# Editing a nanobody against a fungal FAS1 domain protein

The target was a FAS1 domain-containing protein from the leotiomyceta fungi, possibly a single domain of it. Its site was a largely helical surface mixing hydrophobic and charged side chains.

Target sequence: MPSPGSSITLSDVIGTERLISIFSGFTRDIDTVSQRLESSSLNTTVLAPSDTAIRELPRKPWEDPRDYAALGTNAYGGEDGEDRAHKNLRRFVEAHVVPESPWGKETKVQTVAGNTVWWEEKEGKRWVMPGSIEVETVAKSVGNGEVWIMKGVNNYA

Starting nanobody: EVQLVESGGGLVQPGGSLRLSCAASGGLSNIYRLGWFRQAPGKEREFVAAIFIDFGSPAYADSVKGRFTISADNSKNTAYLQMNSLKPEDTAVYYCAKREYGKWRDWGQGTLVTVSS

Here is the predicted structure of the unmutated complex.
């Protein structure tokens, strides 16, 4: 088990996992998350959706139907649009960051976005609840936490 | 750090076309969002276009929409800005940058585009 204070951090390893290249890239744009992953004094479980899971989403992680309803097809154009997309992306990323590691089985926690999650074990696999999202693998375990590769996404709306 | 190098600028007549390149020394796979900006003399740097690399999803400033096209080629580690129907007001030094920590960072040195007859 990694311990607090190790010199190897989640920020050192998350970019090396090919199955989550999209999510890894998103974390670098979200300052609160990026700073957490770099901190040897904070413990984090990253519930990283796979590239496949993200590509299958009905909307891009930075898109919100309410923005389209209010602003039309140019909702994400220009500097205001960049800020709007960033805010939406922050919500998406933070919904996948658990500020606890190790994260005990069936222990309810709030993600950085504030939604409540826990995980259960069935037939040797981990399932993140309440959405019953299968954990494909615990890909990395380092001094300040773990990266779990997820076959789906948490609720981020 | 990723180093970004712009190229492809030059002198062109109004109505002409140019294609700018932004080569990423660390590769595009480490960049989720890349943008083009420009700065005319005496003006602040302004947004031109940006792309989410893995999705190919572009966004444009209103002043260039329909005339400019941003794209990326991961196999060549290069992003492009195709500029068509150029106008004198497009004259500027063009820069590329990547998005990180909510900011545009790792700016290139710039490439000059001059549109005049």
């Amino acid at each position: 088990m990694p311990s607090p204070g190790s010199s190897i951090t989640l920020s050192d390893v998350i970019g090396t996992e090919r199955l989550i290249s999209i999510f890894s890239g998103f974390t670098r744009d979200i300052d609160t998350v990026s700073q957490r992953l770099e901190s040897s004094s904070l413990n984090t479980t990253v519930l990283a959706p796979s590239d496949t899971a993200i590509r299958e989403l009905p909307r891009k992680p930075w898109e919100d139907p309410r923005d389209y309803a209010a602003l039309g097809t140019n909702a994400y154009g220009g500097e205001d649009g960049e800020d709007r997309a960033h805010k939406n992306l922050r919500r998406f990323v933070e919904a996948h960051v658990v500020p606890e590691s190790p994260w005990g089985k069936e222990t309810k926690v709030q993600t950085v976005a504030g939604n409540t999650v826990w995980w259960e074990e069935k037939e040797g696999k981990r399932w993140v609840m309440p959405g019953s999202i299968e954990v494909e693998t615990v890909a990395k375990s380092v001094g300040n936490g773990e990266v779990w590769i997820m076959k789906g996404v948490n609720n981020y709306a | 750090e990723v180093q970004l190098v712009e190229s492809g600028g030059g002198l062109v007549q109004p109505g002409g076309s140019l294609r700018l390149s932004c080569a990423a020394s660390g590769g595009l796979s480490n960049i989720y969002r890349l943008g083009w900006f420009r700065q005319a003399p005496g003006k602040e740097r302004e947004f031109v276009a940006a792309i989410f690399i893995d999705f190919g999803s572009p966004a444009y400033a209103d002043s260039v929409k329909g005339r400019f096209t941003i794209s990326a080629d991961n196999s060549k580690n290069t992003a492009y800005l195709q500029m068509n129907s150029l106008k004198p007001e497009d004259t500027a030094v063009y820069y590329c940058a990547k998005r990180e920590y909510g900011k545009w960072r790792d700016w290139g040195q710039g490439t000059l585009v001059t549109v005049s007859s």

All structures and binding outcomes here were computed, and none was measured. Residues are numbered sequentially along each chain, without an antibody numbering scheme.

At the start, the binder's CDR2 set Phe55 into a hydrophobic patch around target Ile22, Phe26, Ile54 and Trp62. CDR1 and CDR3 converged on target Arg28 and Asp29, while binder Arg33 paired with target Glu82. Each round edited the reference, meaning the best binder so far.

## Round 1: Phe52→Val + Phe55→Met

Under Phe52→Val + Phe55→Met, predicted affinity moved downward. Both CDR2 rings had rested against target Trp62, and the variant could not be placed reliably. Losing that aromatic packing may have been costly, but neither edit was tested alone.

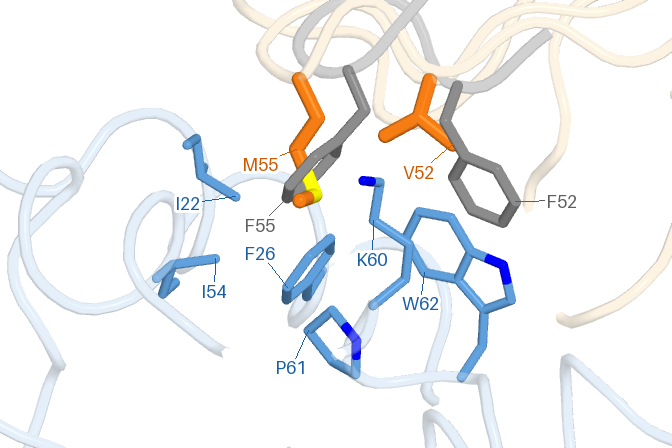
Phe52→Val + Phe55→Met, with old side chains gray, new ones orange, and target residues, including Ile22, Phe26 and Trp62, blue. Dashes in these pictures mark polar contacts in a single prediction; only those that persist from model to model count as bonds in the text.

## Round 2: Asn30→Ser + Lys103→Arg + Arg105→Gly

Once Asn30→Ser + Lys103→Arg + Arg105→Gly was made, the binder was expected to grip more loosely than the reference. In CDR1, Asn30 had hydrogen-bonded through its backbone to target Arg28. In CDR3, Lys103 had only grazed target Asp29, and Arg105 had lacked a lasting partner. No dependable complex emerged, and these sparse contacts did not explain the loss.

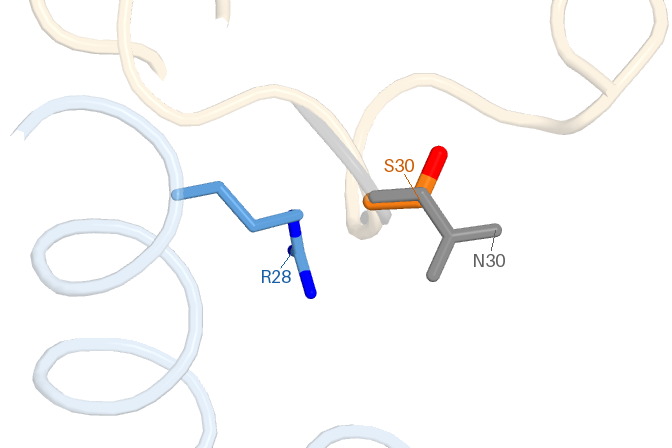
Asn30→Ser beside target Arg28, overlaid on the reference pose.

## Round 3: Phe55→Val + Glu100→Trp

Once Phe55→Val + Glu100→Trp was introduced, the modelled interaction weakened. Valine was perhaps too short to span the hydrophobic patch, while tryptophan added bulk where CDR3 had merely brushed target Arg28 and Asp29. The new contacts remained uncertain.

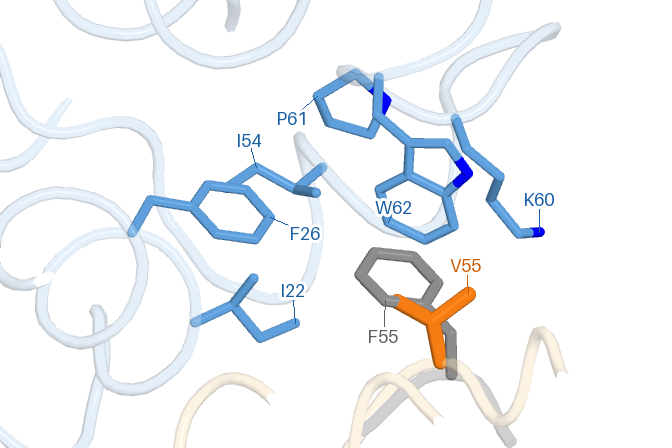
Phe55→Val near target Ile22, Ile54 and Trp62, overlaid on the reference pose.

## Round 4: Phe55→Leu + Arg99→Met + Gly102→Pro

Under Phe55→Leu + Arg99→Met + Gly102→Pro, computed affinity fell, and the binder's placement became unclear. Leucine stayed hydrophobic, but both CDR3 edits threatened bonds to target Asp29. Methionine could not replace the salt bridge from Arg99, and proline, lacking an amide hydrogen, may have disrupted the backbone bonding of Gly102.

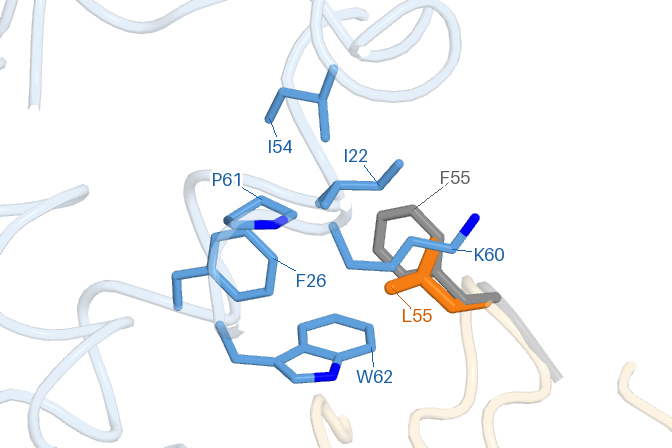
Phe55→Leu near target Ile22, Phe26 and Trp62, overlaid on the reference pose.

## Round 5: Asp54→Glu + Phe55→Ala

With Asp54→Glu + Phe55→Ala, the predicted grip was looser than the reference's. Both CDR2 residues had leaned on target Ile22. Glutamate preserved the charge, whereas alanine probably left the hydrophobic patch underfilled, although there was no trustworthy pose to confirm it.

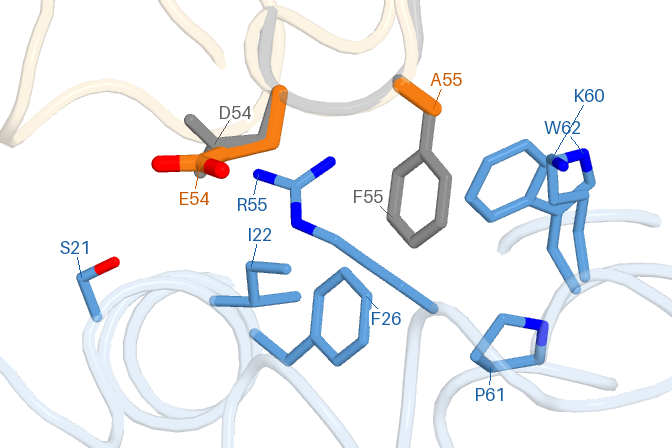
Asp54→Glu + Phe55→Ala near target Ile22, Arg55 and Trp62, overlaid on the reference pose.

## Round 6: Phe55→Arg + Tyr101→Gln

Once Phe55→Arg + Tyr101→Gln was introduced, the computed interaction weakened and its geometry became doubtful. Burying arginine's charge in the hydrophobic patch was plausibly unfavorable. Glutamine also removed a CDR3 ring that had lain against target Ser34.

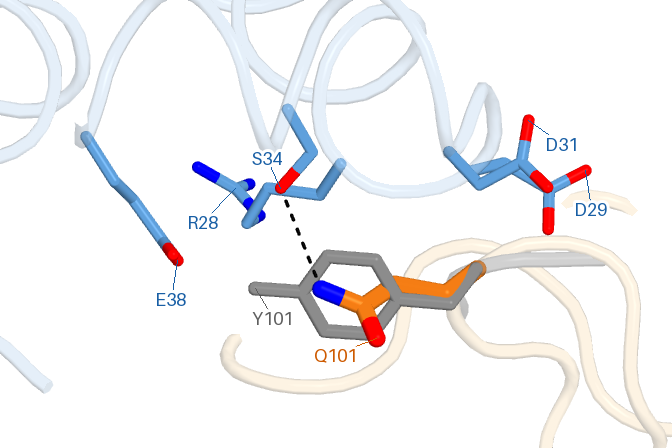
Tyr101→Gln with target Arg28, Ser34 and Glu38.

## Round 7: Glu100→Gln + Tyr101→Phe

Under Glu100→Gln + Tyr101→Phe, predicted affinity declined. These conservative CDR3 edits removed a charge and a hydroxyl, neither of which had a clear bonding partner: Tyr101 had bonded to target Arg28 through its backbone. The old contacts offered little explanation, and the new ones were unresolved.

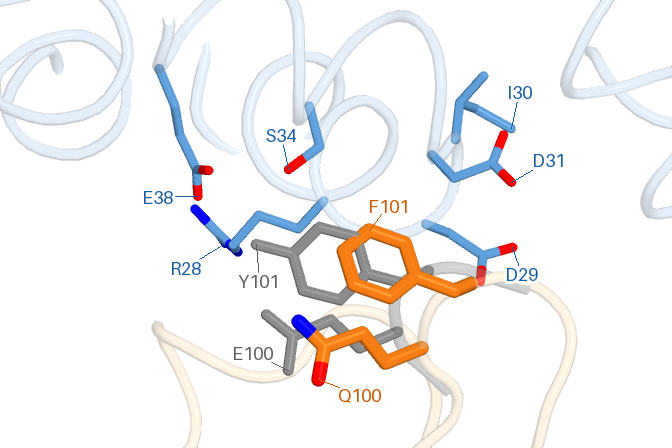
Glu100→Gln + Tyr101→Phe with target Arg28, Asp29 and Ser34.

## Round 8: Ser57→Leu + Arg99→Tyr + Glu100→Met

Once Ser57→Leu + Arg99→Tyr + Glu100→Met was made, the binder was expected to hold less tightly than the reference, and it found no convincing orientation. Tyrosine gave up the salt bridge to target Asp29. Leucine may also have crowded target Trp62, which the small CDR2 serine had touched.

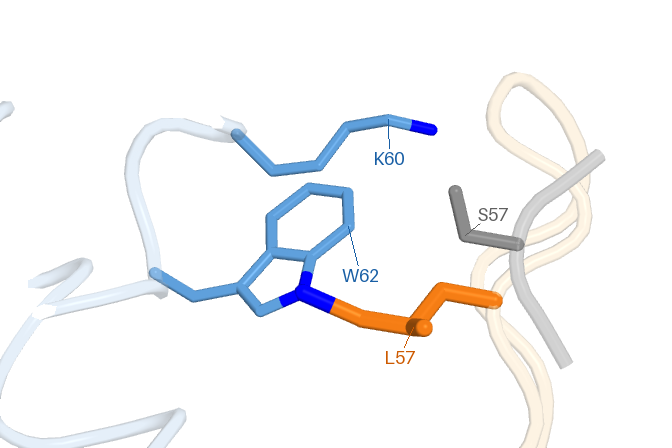
Ser57→Leu beside target Lys60 and Trp62.

## Round 9: Phe52→Ser + Arg99→Tyr

With Phe52→Ser + Arg99→Tyr, the modelled interaction weakened. The edits removed a ring from beside target Trp62 and a positive charge from beside target Asp29. Either loss could have mattered, and the complex was too uncertain to say more.

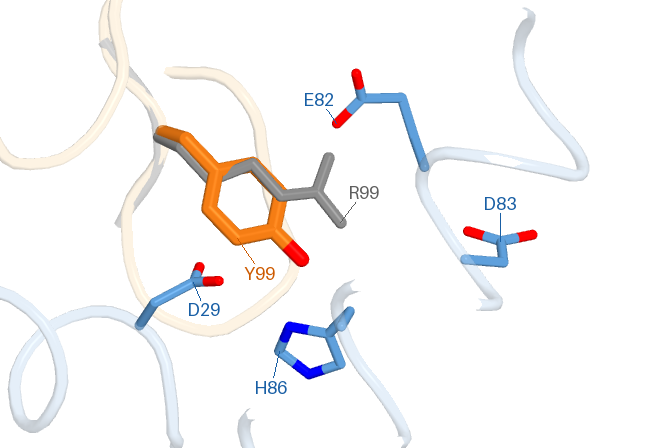
Arg99→Tyr near target Asp29, Glu82 and His86, overlaid on the reference pose.

## Round 10: Asn30→Pro + Phe52→Lys + Gly102→Glu

Under Asn30→Pro + Phe52→Lys + Gly102→Glu, computed affinity dropped, with no reliable placement. Proline may have constrained CDR1, lysine replaced an aromatic partner of target Trp62, and glutamate risked repulsion from target Asp29. The starting design remained the reference.

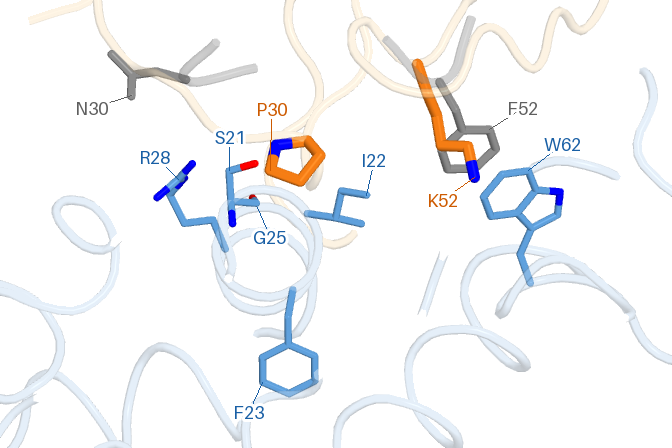
Asn30→Pro + Phe52→Lys near target Gly25, Arg28 and Trp62, overlaid on the reference pose.

## Round 11: Tyr32→Ala + Phe55→Met + Tyr101→Arg

Once Tyr32→Ala + Phe55→Met + Tyr101→Arg was made, the binder was predicted to grip far more tightly, and it became the reference. In CDR3, Arg101 formed a salt bridge with target Glu38, lay against Asp31 and hydrogen-bonded to Ser34. Its backbone now bonded to target Asp29 as well as Arg28. A long, positive side chain plausibly suited this acidic stretch better than tyrosine.

In CDR1, Ala32 gave up tyrosine's contacts with target Asp29 and Leu89 but nestled against Gly25 and Phe26. Binder Asn30 gained hydrogen bonds to target Ser24 and the Gly15 backbone, suggesting that the loop had resettled. In CDR2, Met55 kept phenylalanine's partners except target Phe26. Since methionine had also appeared in round 1, the outcome seemed to depend on the accompanying edits.

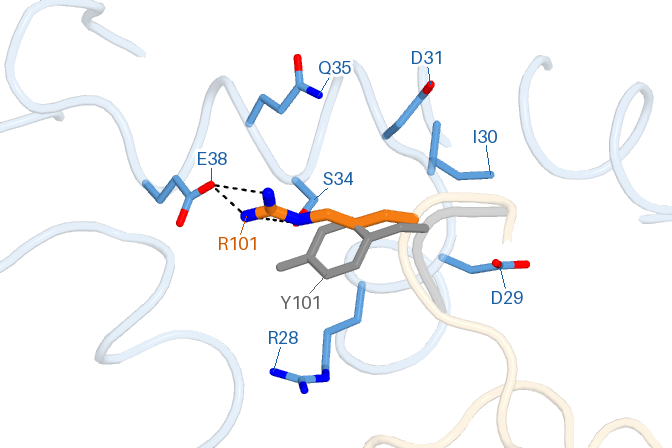
Tyr101→Arg with target Asp31, Ser34 and Glu38.

## Round 12: Phe52→Tyr + Gly102→Ser

Once Phe52→Tyr + Gly102→Ser was introduced, the predicted interaction strengthened, and both edits were carried forward. Binder Tyr52 preserved the aromatic contact with target Trp62. Binder Ser102 kept glycine's backbone bonds to target Asp29 and added hydrogen bonds to Asp31, His86 and Arg90. Its small hydroxyl side chain apparently filled a polar niche, though its contribution was not isolated. Elsewhere, binder Arg99 gained a hydrogen bond to target His86, while framework Asp62 lost its bond to target Asn74.

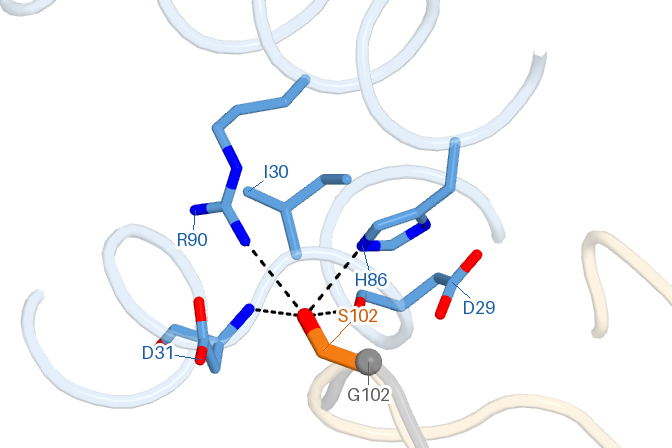
Gly102→Ser with target Asp29, Asp31, His86 and Arg90.

## Round 13: Gly56→Trp + Arg101→Lys

Under Gly56→Trp + Arg101→Lys, computed affinity moved upward, giving a new reference. Binder Lys101 kept the salt bridge to target Glu38 but lost hydrogen bonds to Ser34 and the Asp29 backbone. In CDR2, Gly56 had skimmed target Trp62, whereas Trp56 made no persistent contact. Binder Asn30 regained its backbone bond to target Arg28, and binder Asp54 left target Ile22. These shifts did not clearly account for the gain.

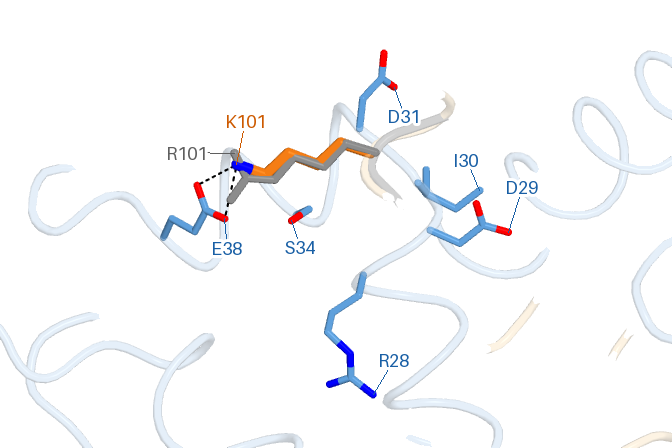
Arg101→Lys with target Asp31, Ser34 and Glu38.

## Round 14: Ala32→Pro + Arg33→Tyr

Once Ala32→Pro + Arg33→Tyr was made, the binder was expected to grip far more loosely than the reference, and no credible pose emerged. Tyrosine could not reproduce the CDR1 salt bridge to target Glu82. Proline may also have distorted the loop where alanine had sat against target Gly25.

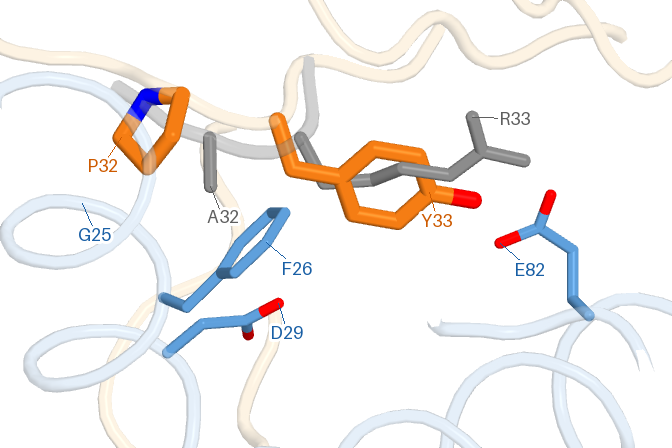
Ala32→Pro + Arg33→Tyr near target Gly25, Phe26 and Glu82, overlaid on the reference pose.

## Round 15: Asn30→Pro + Lys101→Arg

With Asn30→Pro + Lys101→Arg, the modelled interaction weakened sharply, leaving the binder's position uncertain. Binder Asn30 had held target Arg28 through both backbone and side chain. Because Arg101 had featured in earlier references, proline was the likelier cause, although arginine may have contributed.

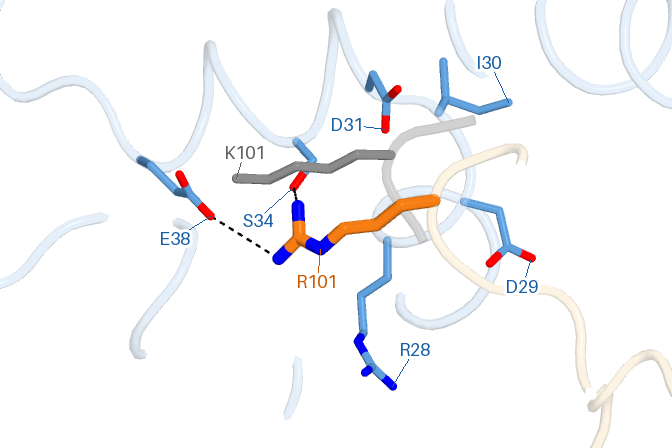
Lys101→Arg with target Arg28, Asp31, Ser34 and Glu38.

## Round 16: Asn30→Pro + Ala32→Phe + Lys101→Arg

Under Asn30→Pro + Ala32→Phe + Lys101→Arg, predicted affinity fell far below the reference's. Binder Pro30 kept a backbone bond to target Arg28 but lost asparagine's side-chain bond and packing there. Binder Phe32 touched target Gly25 and Phe26, while binder Arg101 still paired with target Glu38 and added a hydrogen bond to Ser34. The lost contacts again pointed toward proline, without isolating it.

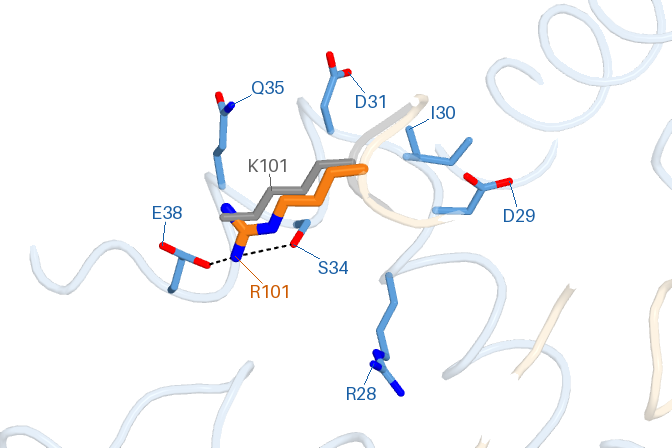
Lys101→Arg with target Asp31, Ser34, Gln35 and Glu38.

## What this target wants from a binder

The best design came from round 13 and was predicted to bind far better than the start, with a confidently modelled interface. It carried Tyr32→Ala + Phe52→Tyr + Phe55→Met + Gly56→Trp + Tyr101→Lys + Gly102→Ser.

Final nanobody: EVQLVESGGGLVQPGGSLRLSCAASGGLSNIARLGWFRQAPGKEREFVAAIYIDMWSPAYADSVKGRFTISADNSKNTAYLQMNSLKPEDTAVYYCAKREKSKWRDWGQGTLVTVSS

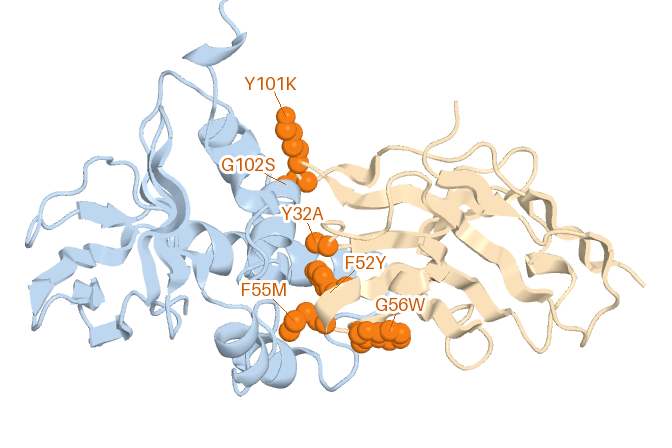
The whole final complex, with the target pale blue, the binder pale orange and side chains differing from the start as orange spheres.

The predictions favored a CDR3 matched to the target's acidic surface. That meant arginine at binder position 99 for target Asp29 and Glu82, a long positive side chain at 101 for target Glu38, and a small hydroxyl at 102 for target Asp31, His86 and Arg90. Backbone bonds to target Arg28 and Asp29 underpinned this loop.

In CDR2, they favored an aromatic ring at 52 against target Trp62 and a sizeable hydrophobic residue at 55, methionine in the best design. In CDR1, they favored asparagine at 30 for target Arg28, a small residue at 32 against target Gly25, and arginine at 33 for target Glu82. Framework Phe47, Tyr60 and Lys65 extended the interface around target Asn74 and Gly78.

Predicted binding suffered in designs with proline at binder position 30, 32 or 102, no ring at 52, a small or charged residue at 55, or no arginine at 33 or 99. Because every round combined edits, each of these preferences remained an inference.